The target is a YlxR domain-containing protein from Synergistales: MMRRRPRTCVGCREESPKREMLRIARNAAGEVSVDPSGRLPGRGAYVCLKEECILSARKRDALSKALRVKVDAGVYDTLLGMAAEAEGGEEKGQ

The starting design is a minibinder of 94 residues: SKLRRMERAFNQFVRDIERLARKYYKPGGKEFKTVLKIIRELKRIFKKDPKTARMYRKIGRVFKRNRKYLPSKDFRRELRQVMRNFFIRMANAQ

The two are predicted to dock like this:
């Protein structure tokens, strides 16, 4: 039987959503990084690149809890900016 | 410091935008002049408030308003990557 390894959004709690998730990594020194490749060493947490999920994660400070280190509020603000840009940038094919 | 790291991320963002403009548009041409105007607006936005989600939304709006003056699809695709890298660097500067 194959072992499952679901990636769950810390905001919406959905397992393996079809939308893009960003991995946030904490290394051995306790430094937090956004990890687009998914290959940085250390503990990881995932959040959908979607405003609702990031707002929910910010409200509960879910990234800090998952990574066991305080995640600066500026990280959530930047993720919100990324989500807004991703949402707005795909519609204009003209 | 955080502010110094964020300034470096923003300066890299400006350099990347300038490089894309030179790659896709004739120096002195209309599109190139539009990119220079965009850069001036981005510097104003960043100087005023480098730490908030509002700053990131304002940056996105500047590019959205000017999309029609920047017709190359390849330019816009690479610009989205440049913007994503800027946001990642900003998050990692926290």
């Amino acid at each position: 039987m194959m072992r499952r390894r679901p990636r769950t959004c810390v905001g919406c709690r959905e397992e393996s959503p079809k939308r893009e998730m960003l991995r946030i990594a904490r290394n051995a020194a306790g430094e937090v990084s956004v990890d687009p490749s998914g290959r940085l060493p250390g503990r990881g947490a995932y959040v959908c690149l979607k405003e609702e999920c990031i707002l929910s994660a910010r409200k509960r400070d879910a990234l800090s809890k998952a990574l066991r280190v305080k995640v600066d509020a500026g990280v959530y603000d930047t993720l919100l900016g990324m989500a807004a840009e991703a949402e707005g940038g795909e519609e204009k094919g003209q | 410091s955080k502010l110094r790291r964020m300034e470096r991320a923003f300066n890299q963002f400006v350099r990347d935008i300038e490089r894309l403009a030179r790659k896709y548009y004739k120096p002195g041409g209309k599109e190139f002049k539009t990119v220079l105007k965009i850069i001036r607006e981005l510097k104003r936005i960043f100087k005023k408030d480098p730490k908030t989600a509002r700053m990131y939304r304002k940056i996105g709006r500047v590019f959205k308003r000017n999309r029609k003056y920047l017709p190359s699809k390849d330019f816009r695709r690479e610009l989205r990557q440049v913007m994503r890298n800027f946001f990642i660097r900003m998050a990692n500067a926290q």

The site combines a target helix, carrying D77, T78, G81, M82 and E85, with a neighboring strand that holds S33 and V34. From the binder's fourth helix, F87, I88 and A91 cover a largely nonpolar patch, and N92 hydrogen bonds to the backbone of target V34. From its third helix, A53 and Y56 lie against the target helix. Around the edge, binder K2, R80 and R84 form salt bridges with target D72, E90 and E20, respectively.

All structures and binding outcomes here are computed predictions, and experiments might show something different.

The first variant changes R to K at position 15, in the binder's first helix, where the arginine has no stable contact with the target. It ranks about level with the starting design, which remains the running best. The lysine makes no contact either, so exchanging one positive side chain for another probably matters little here.

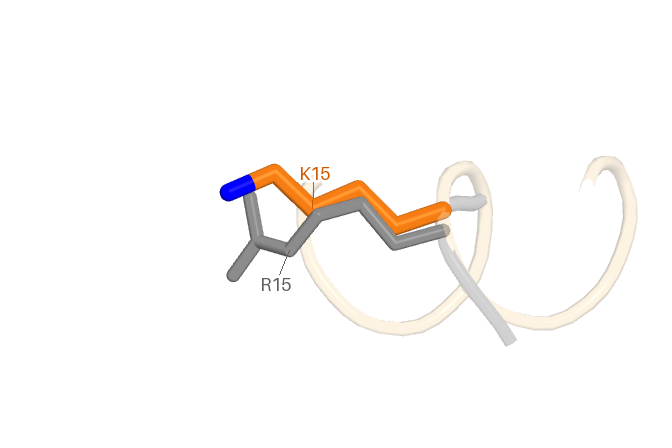
R to K at position 15, with no target residue near enough to draw; close-ups show the old side chain in gray, the new one in orange and target residues in blue. Each close-up shows one of several predicted models, with close polar atoms joined by dashes; some don't hold up in repeat predictions, and the text doesn't count them.

Next comes K to N at position 2, also in the first helix, where the lysine pairs with target D72. This variant ranks lower. Asparagine, shorter and uncharged, finds no lasting partner, which suggests that the salt bridge contributes to predicted binding.

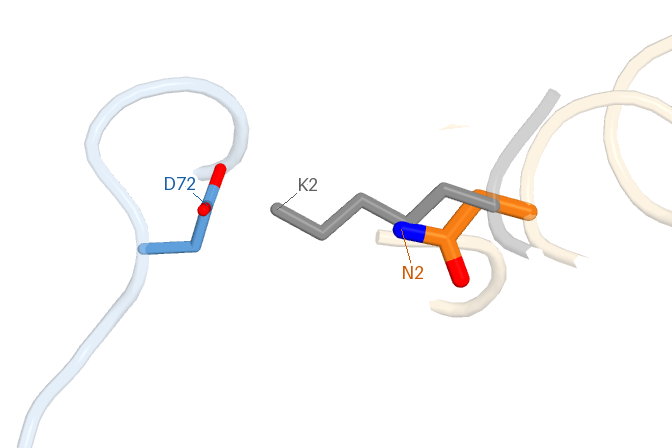
K to N at position 2, with target D72.

A pair of mutations in the fourth helix follows, R to Y at position 80 and N to D at position 92. Binder R80 forms a salt bridge with target E90, while N92 rests on target S33 and hydrogen bonds to the V34 backbone. The pair ranks far lower, and the binder can no longer be placed reliably on the target. Tyrosine removes a positive charge, and aspartate brings a negative one to an acidic site while giving up a hydrogen bond donor. Either could be responsible.

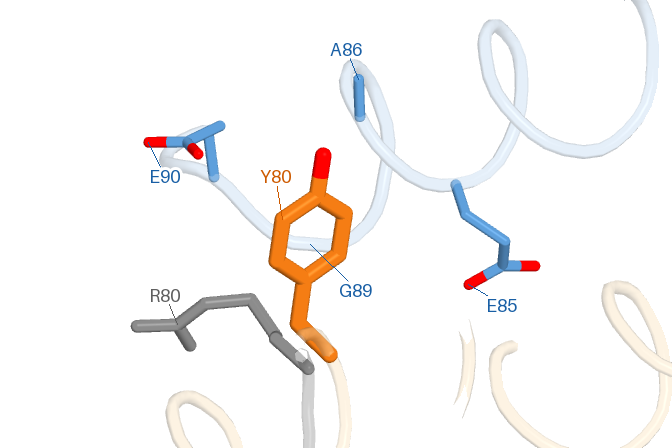
R to Y at position 80, with target E85, A86, G89 and E90.

Earlier in the same helix, K to Y at position 73 replaces a lysine that has no persistent target contact. The ranking is essentially unchanged, and the mutation is not kept. The tyrosine also fails to engage the target, so its ring apparently has nothing to contribute there.

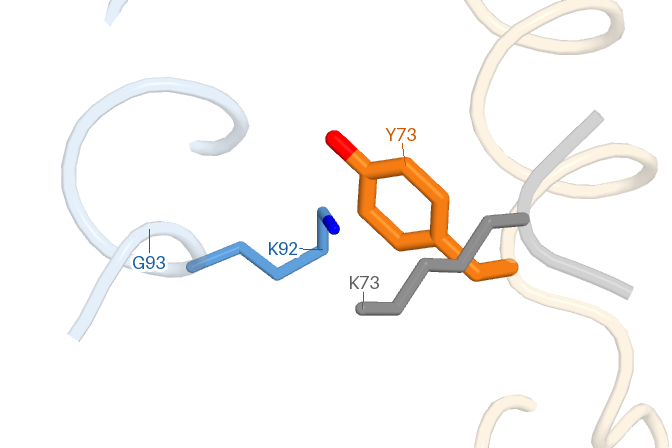
K to Y at position 73, with target K92 and G93.

The next variant combines R to D at position 67 with F to W at position 87. Binder R67, in the third helix, leans on target K92, and F87 covers target T78, G81, M82 and E85. The result ranks lower. Binder D67 has no stable contact, W87 keeps the phenylalanine's partners except E85, and Y56 loses its hydrogen bond to target T78. The larger ring may disturb packing along the target helix, though its effect cannot be separated from the charge reversal.

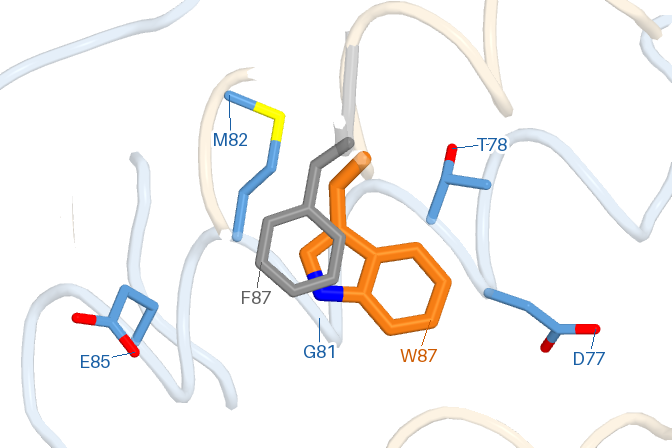
F to W at position 87, with target D77, T78, G81, M82 and E85.

In the loop before the third helix, K to G at position 51 removes a side chain from a residue that only grazes target D77. This variant ranks higher and becomes the running best. The glycine is just as marginal a neighbor of D77, so the contacts do not explain the gain. Glycine permits unusual backbone angles and might let the loop settle differently.

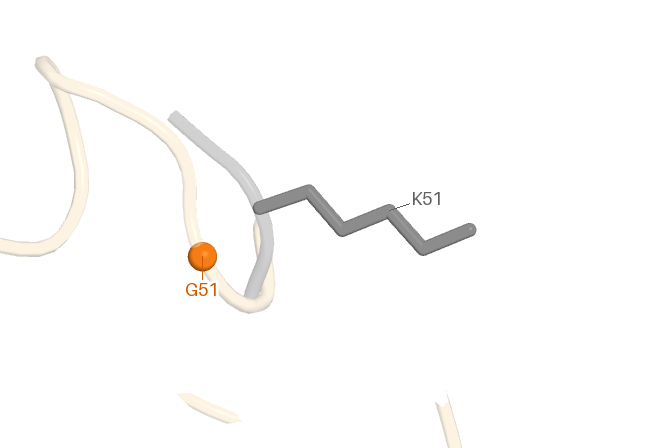
K to G at position 51, with no target residue close enough to show.

With G51 in place, R to T at position 67 is tried. In this running best the arginine no longer holds a steady contact with the target. The variant ranks about the same, and R67 stays. Threonine likewise has no partner, consistent with a position that now lies outside the working interface.

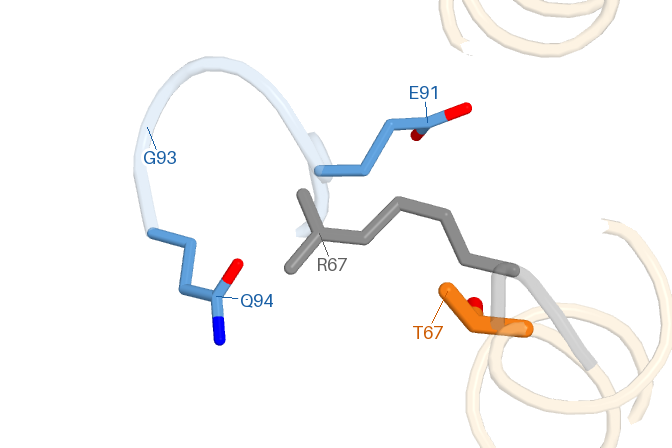
R to T at position 67, with target E91, G93 and Q94.

Two aromatic residues then trade identities, Y to F at position 56 and F to Y at position 87. Binder Y56 lies against target D77, T78 and G81 and hydrogen bonds to T78, while F87 currently touches target G81, M82 and E85. The exchange ranks far lower. Both rings keep their packing partners, but F56 cannot make the hydrogen bond. The cost could come from removing a hydroxyl at 56, from adding one against a partly nonpolar surface at 87, or from both.

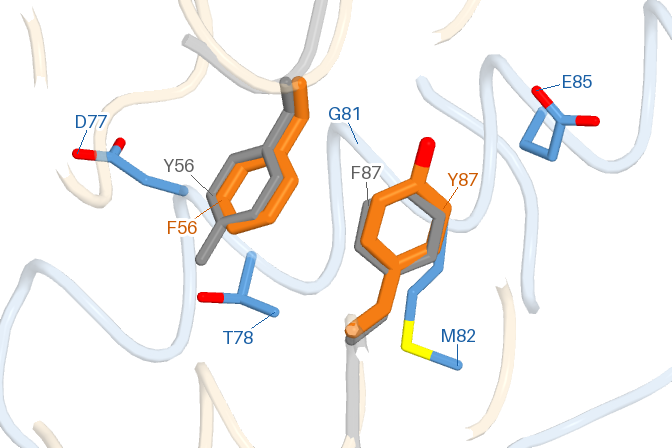
Y to F at position 56 and F to Y at position 87, with target D77, T78, G81, M82 and E85.

Another variant pairs Y to F at position 56 with T to S at position 52, a loop residue that brushes target D77 near the tyrosine's own contacts. It too ranks far lower. Binder S52 makes no stable contact, and F56 retains only its packing on target T78. The mutation shared by these two variants points toward position 56, although neither isolates it.

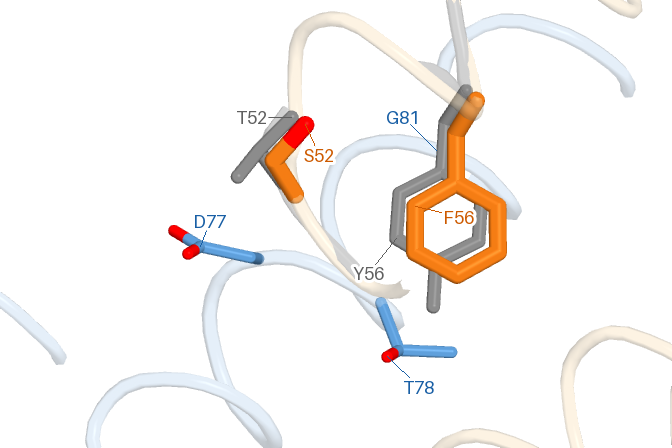
Y to F at position 56 and T to S at position 52, with target D77, T78 and G81.

Y to Q at position 56 comes next, together with R to L at position 67. This replaces the ring lying over target D77, T78 and G81, along with an arginine that has no steady partner. The variant ranks far lower, with no dependable arrangement of the complex. Glutamine can hydrogen bond but lacks a broad, flat face. Since position 67 tolerates threonine, losing the tyrosine is the likelier cause, though the leucine may contribute.

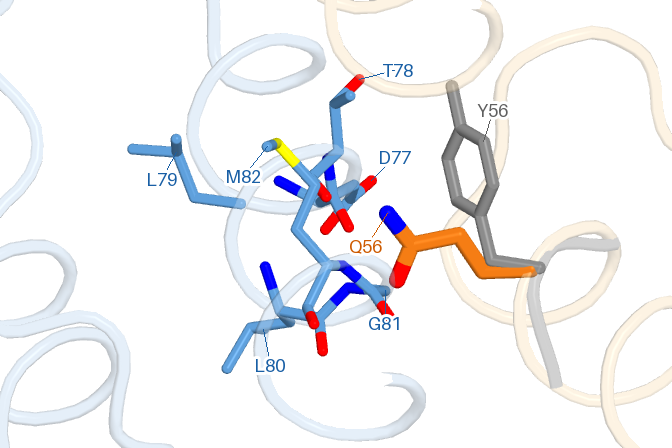
Y to Q at position 56, laid onto the earlier design's pose, with target residues D77 through M82.

The following variant has Y to H at position 56 and N to Y at position 92. The original residues hydrogen bond to target T78 and the target V34 backbone, respectively. It ranks far lower, and its placement is too uncertain for contacts to be read. Plausibly, histidine falls short of tyrosine's reach, or a bulky ring fits poorly where asparagine meets the strand.

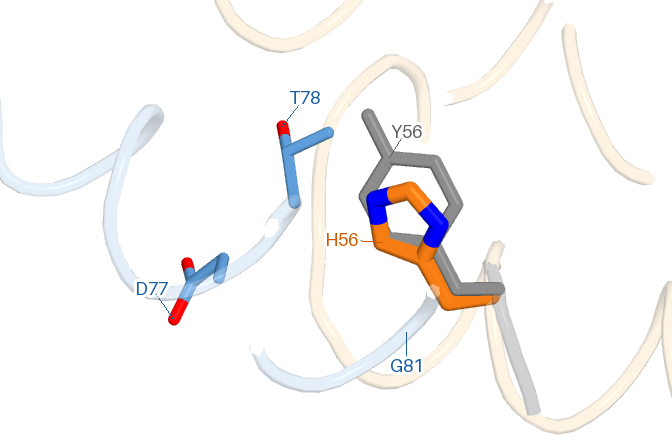
Y to H at position 56, overlaid on the earlier design's pose, with target D77, T78 and G81.

K to R at position 2 is then combined with A to G at position 53. The lysine pairs with target D72, and the alanine sits against target D77. Together they rank far lower. Arginine preserves the salt bridge, whereas glycine scarcely reaches D77. This makes position 53 the stronger suspect, since glycine removes a packing methyl group and tends to destabilize helices, but neither mutation is tested alone.

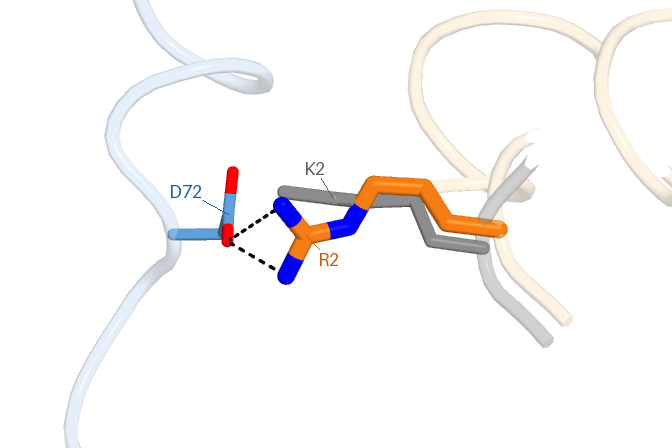
K to R at position 2, with target D72.

Next are K to F at position 2 and A to I at position 91, replacing the partner of target D72 and an alanine now tucked against target V34 and T78. This combination ranks far lower. Binder F2 has no salt bridge or other stable contact. I91 adds target V75 and L79 to the alanine's partners and binder F87 gains target T78, but binder I88 leaves target P36 and binder Q94 leaves target D72. The larger side chain may shift the fourth helix, compounding the loss of the charge pair. Touching more of the target need not mean fitting it better.

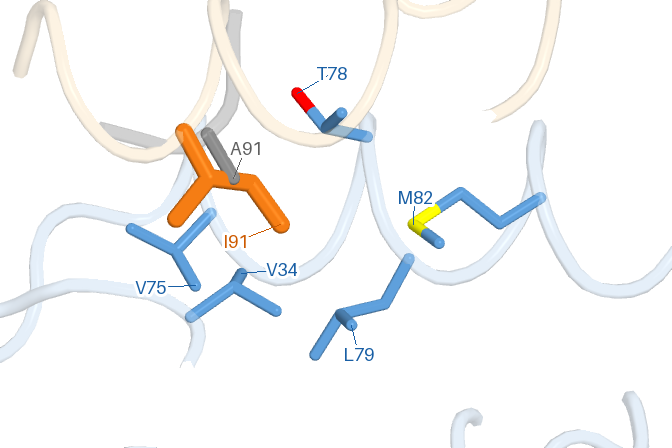
A to I at position 91, with target V34, V75, T78, L79 and M82.

Another pair is F to Y at position 32 and M to K at position 83. Binder F32, in the second helix, has no stable target contact, while M83, in the fourth, rests against target E85. The variant ranks higher, and both mutations join G51 in the running best. K83 keeps the packing and adds a salt bridge to E85, while Y32 stays out of contact. Elsewhere, binder F87 gains target T78 and binder Y56 loses target G81. Lysine suits this spot chemically, offering a methionine-like stalk with a positive tip, so it is the probable contributor, though an effect of Y32 is not excluded.

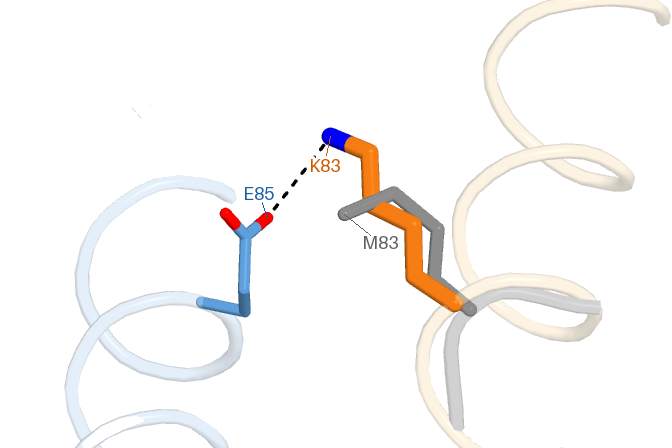
M to K at position 83, with target E85.

On this background, A to T at position 91 alters only the alanine that faces target V34 and T78. The ranking is far lower. Threonine touches target S33, V34 and V75 but not T78, and binder I88 comes away from target M82. Taken with the isoleucine variant, this suggests a space too tight for a side chain branched close to the backbone, whether polar or nonpolar.

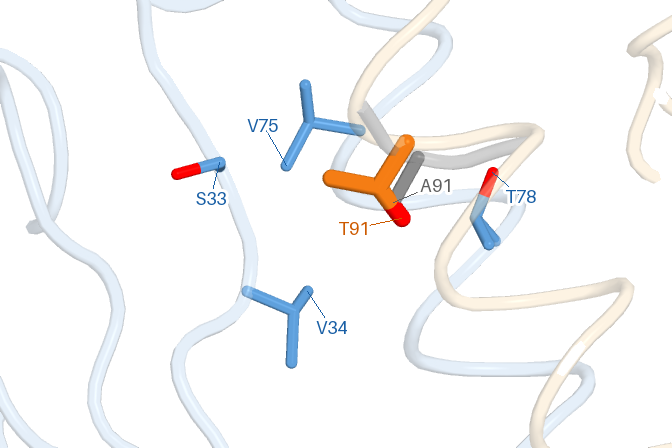
A to T at position 91, with target S33, V34, V75 and T78.

Y to F at position 56 is now made by itself. In the running best, the tyrosine contacts target D77 and T78 and hydrogen bonds to T78. The variant ranks far lower. Phenylalanine keeps that packing and also reaches target G81, but the hydrogen bond is gone and binder F87 loses T78. The residues differ only by a hydroxyl, so that group matters to predicted binding, perhaps through polar contact or by positioning the ring and its neighbors.

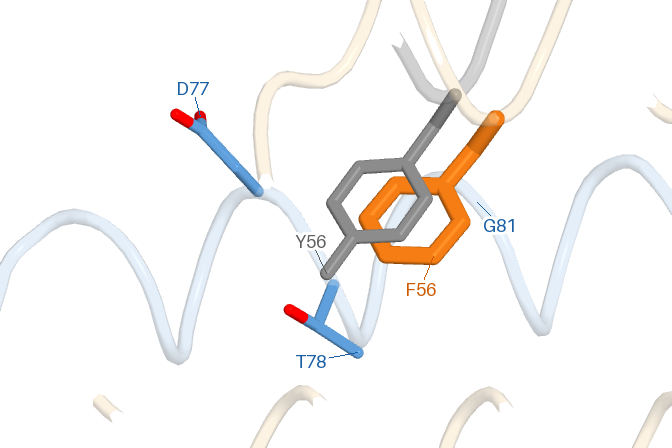
Y to F at position 56, with target D77, T78 and G81.

The next variant carries G to K at position 51, restoring the starting residue, and G to L at position 60 in the third helix. These glycines only skim target D77 and E85, respectively. It ranks higher and becomes the running best with both mutations. K51 remains at the fringe of D77, while L60 settles against target A84 and E85. Binder A53 gains a backbone hydrogen bond to target D77 and contact with L80, and binder R80 now lies against target E85. Leucine probably fills unused space and supports the helix better than glycine, although it is not tested alone.

Target T78, meanwhile, loses both its contact with binder F87 and its hydrogen bond with binder Y56. A design can therefore rank higher without that bond, which may be only part of the reason tyrosine is preferred.

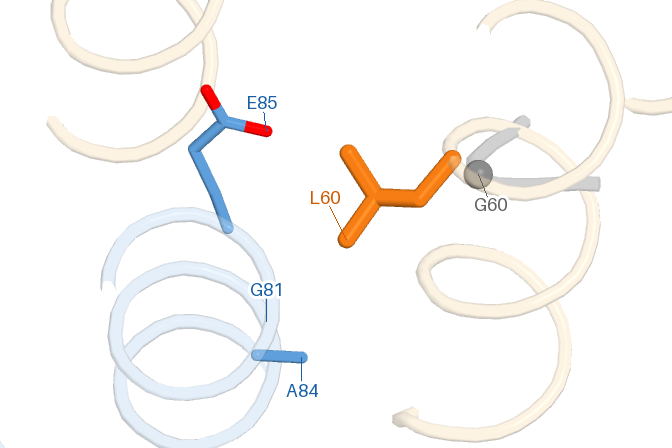
G to L at position 60, with target G81, A84 and E85.

Back in the loop, T to Y at position 52 replaces a threonine in slight contact with target D77. This ranks far lower and is not kept. The tyrosine lies against target G74 and D77, and binder F87 regains target T78. However, binder A53 loses its hydrogen bond to target D77 and its contact with L80, and binder R80 leaves target E85. The ring seems to make its own contacts at the expense of the close seating of the third helix.

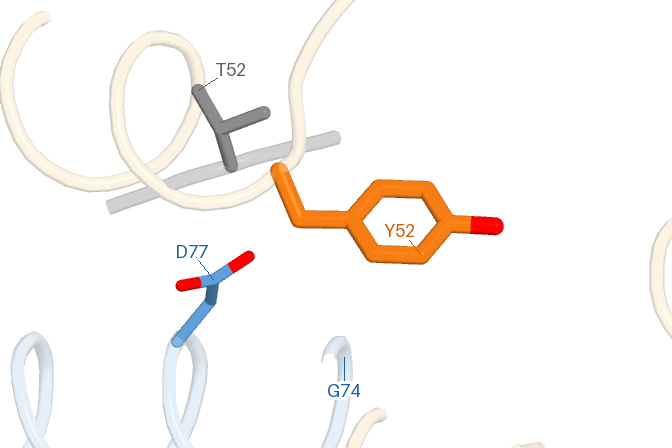
T to Y at position 52, with target G74 and D77.

The best design overall differs from the start by F to Y at position 32, G to L at position 60 and M to K at position 83. It ranks far higher than the starting design, and its interface is predicted with confidence.

Its sequence is: SKLRRMERAFNQFVRDIERLARKYYKPGGKEYKTVLKIIRELKRIFKKDPKTARMYRKILRVFKRNRKYLPSKDFRRELRQVKRNFFIRMANAQ

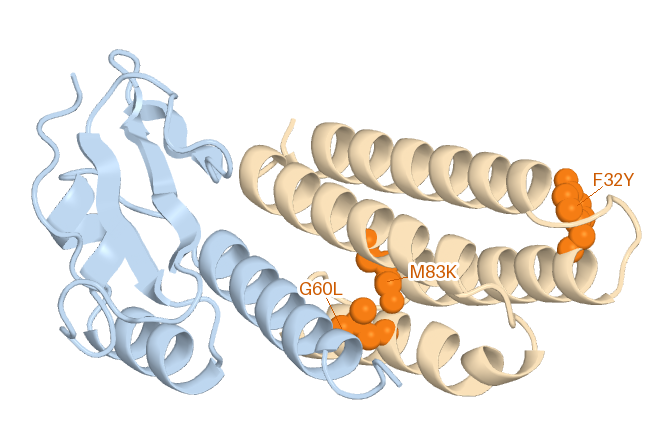
The whole final complex, with the target in pale blue, the binder in pale orange and the side chains that differ from the start as orange spheres.

For this target, the predictions favor close packing along its helix and strand, bordered by positive side chains. On the binder's third helix, that means a small alanine at 53 against target D77 and L80, tyrosine at 56 over D77 and T78, and a nonpolar side chain such as leucine at 60 against A84 and E85. On the fourth helix, F87 and I88 provide hydrophobic cover for target G81, M82, V34 and P36, a small A91 fits between target V34 and T78, and N92 hydrogen bonds to the strand backbone. Binder Q94 extends the contact to target D72, G74 and V75. At the rim, binder K2, K83 and R84 pair with target D72, E85 and E20.

The evidence is most direct for K2, Y56 and A91, each tested by a single mutation; the other preferences rest on paired mutations or modelled contacts alone. The predictions argue against removing the charge at 2, dropping the hydroxyl at 56, branching the side chain at 91 or placing a large ring at 52. More tentatively, they also disfavor glycine at 53, larger aromatics at 87, and replacing the arginine at 80 or the asparagine at 92.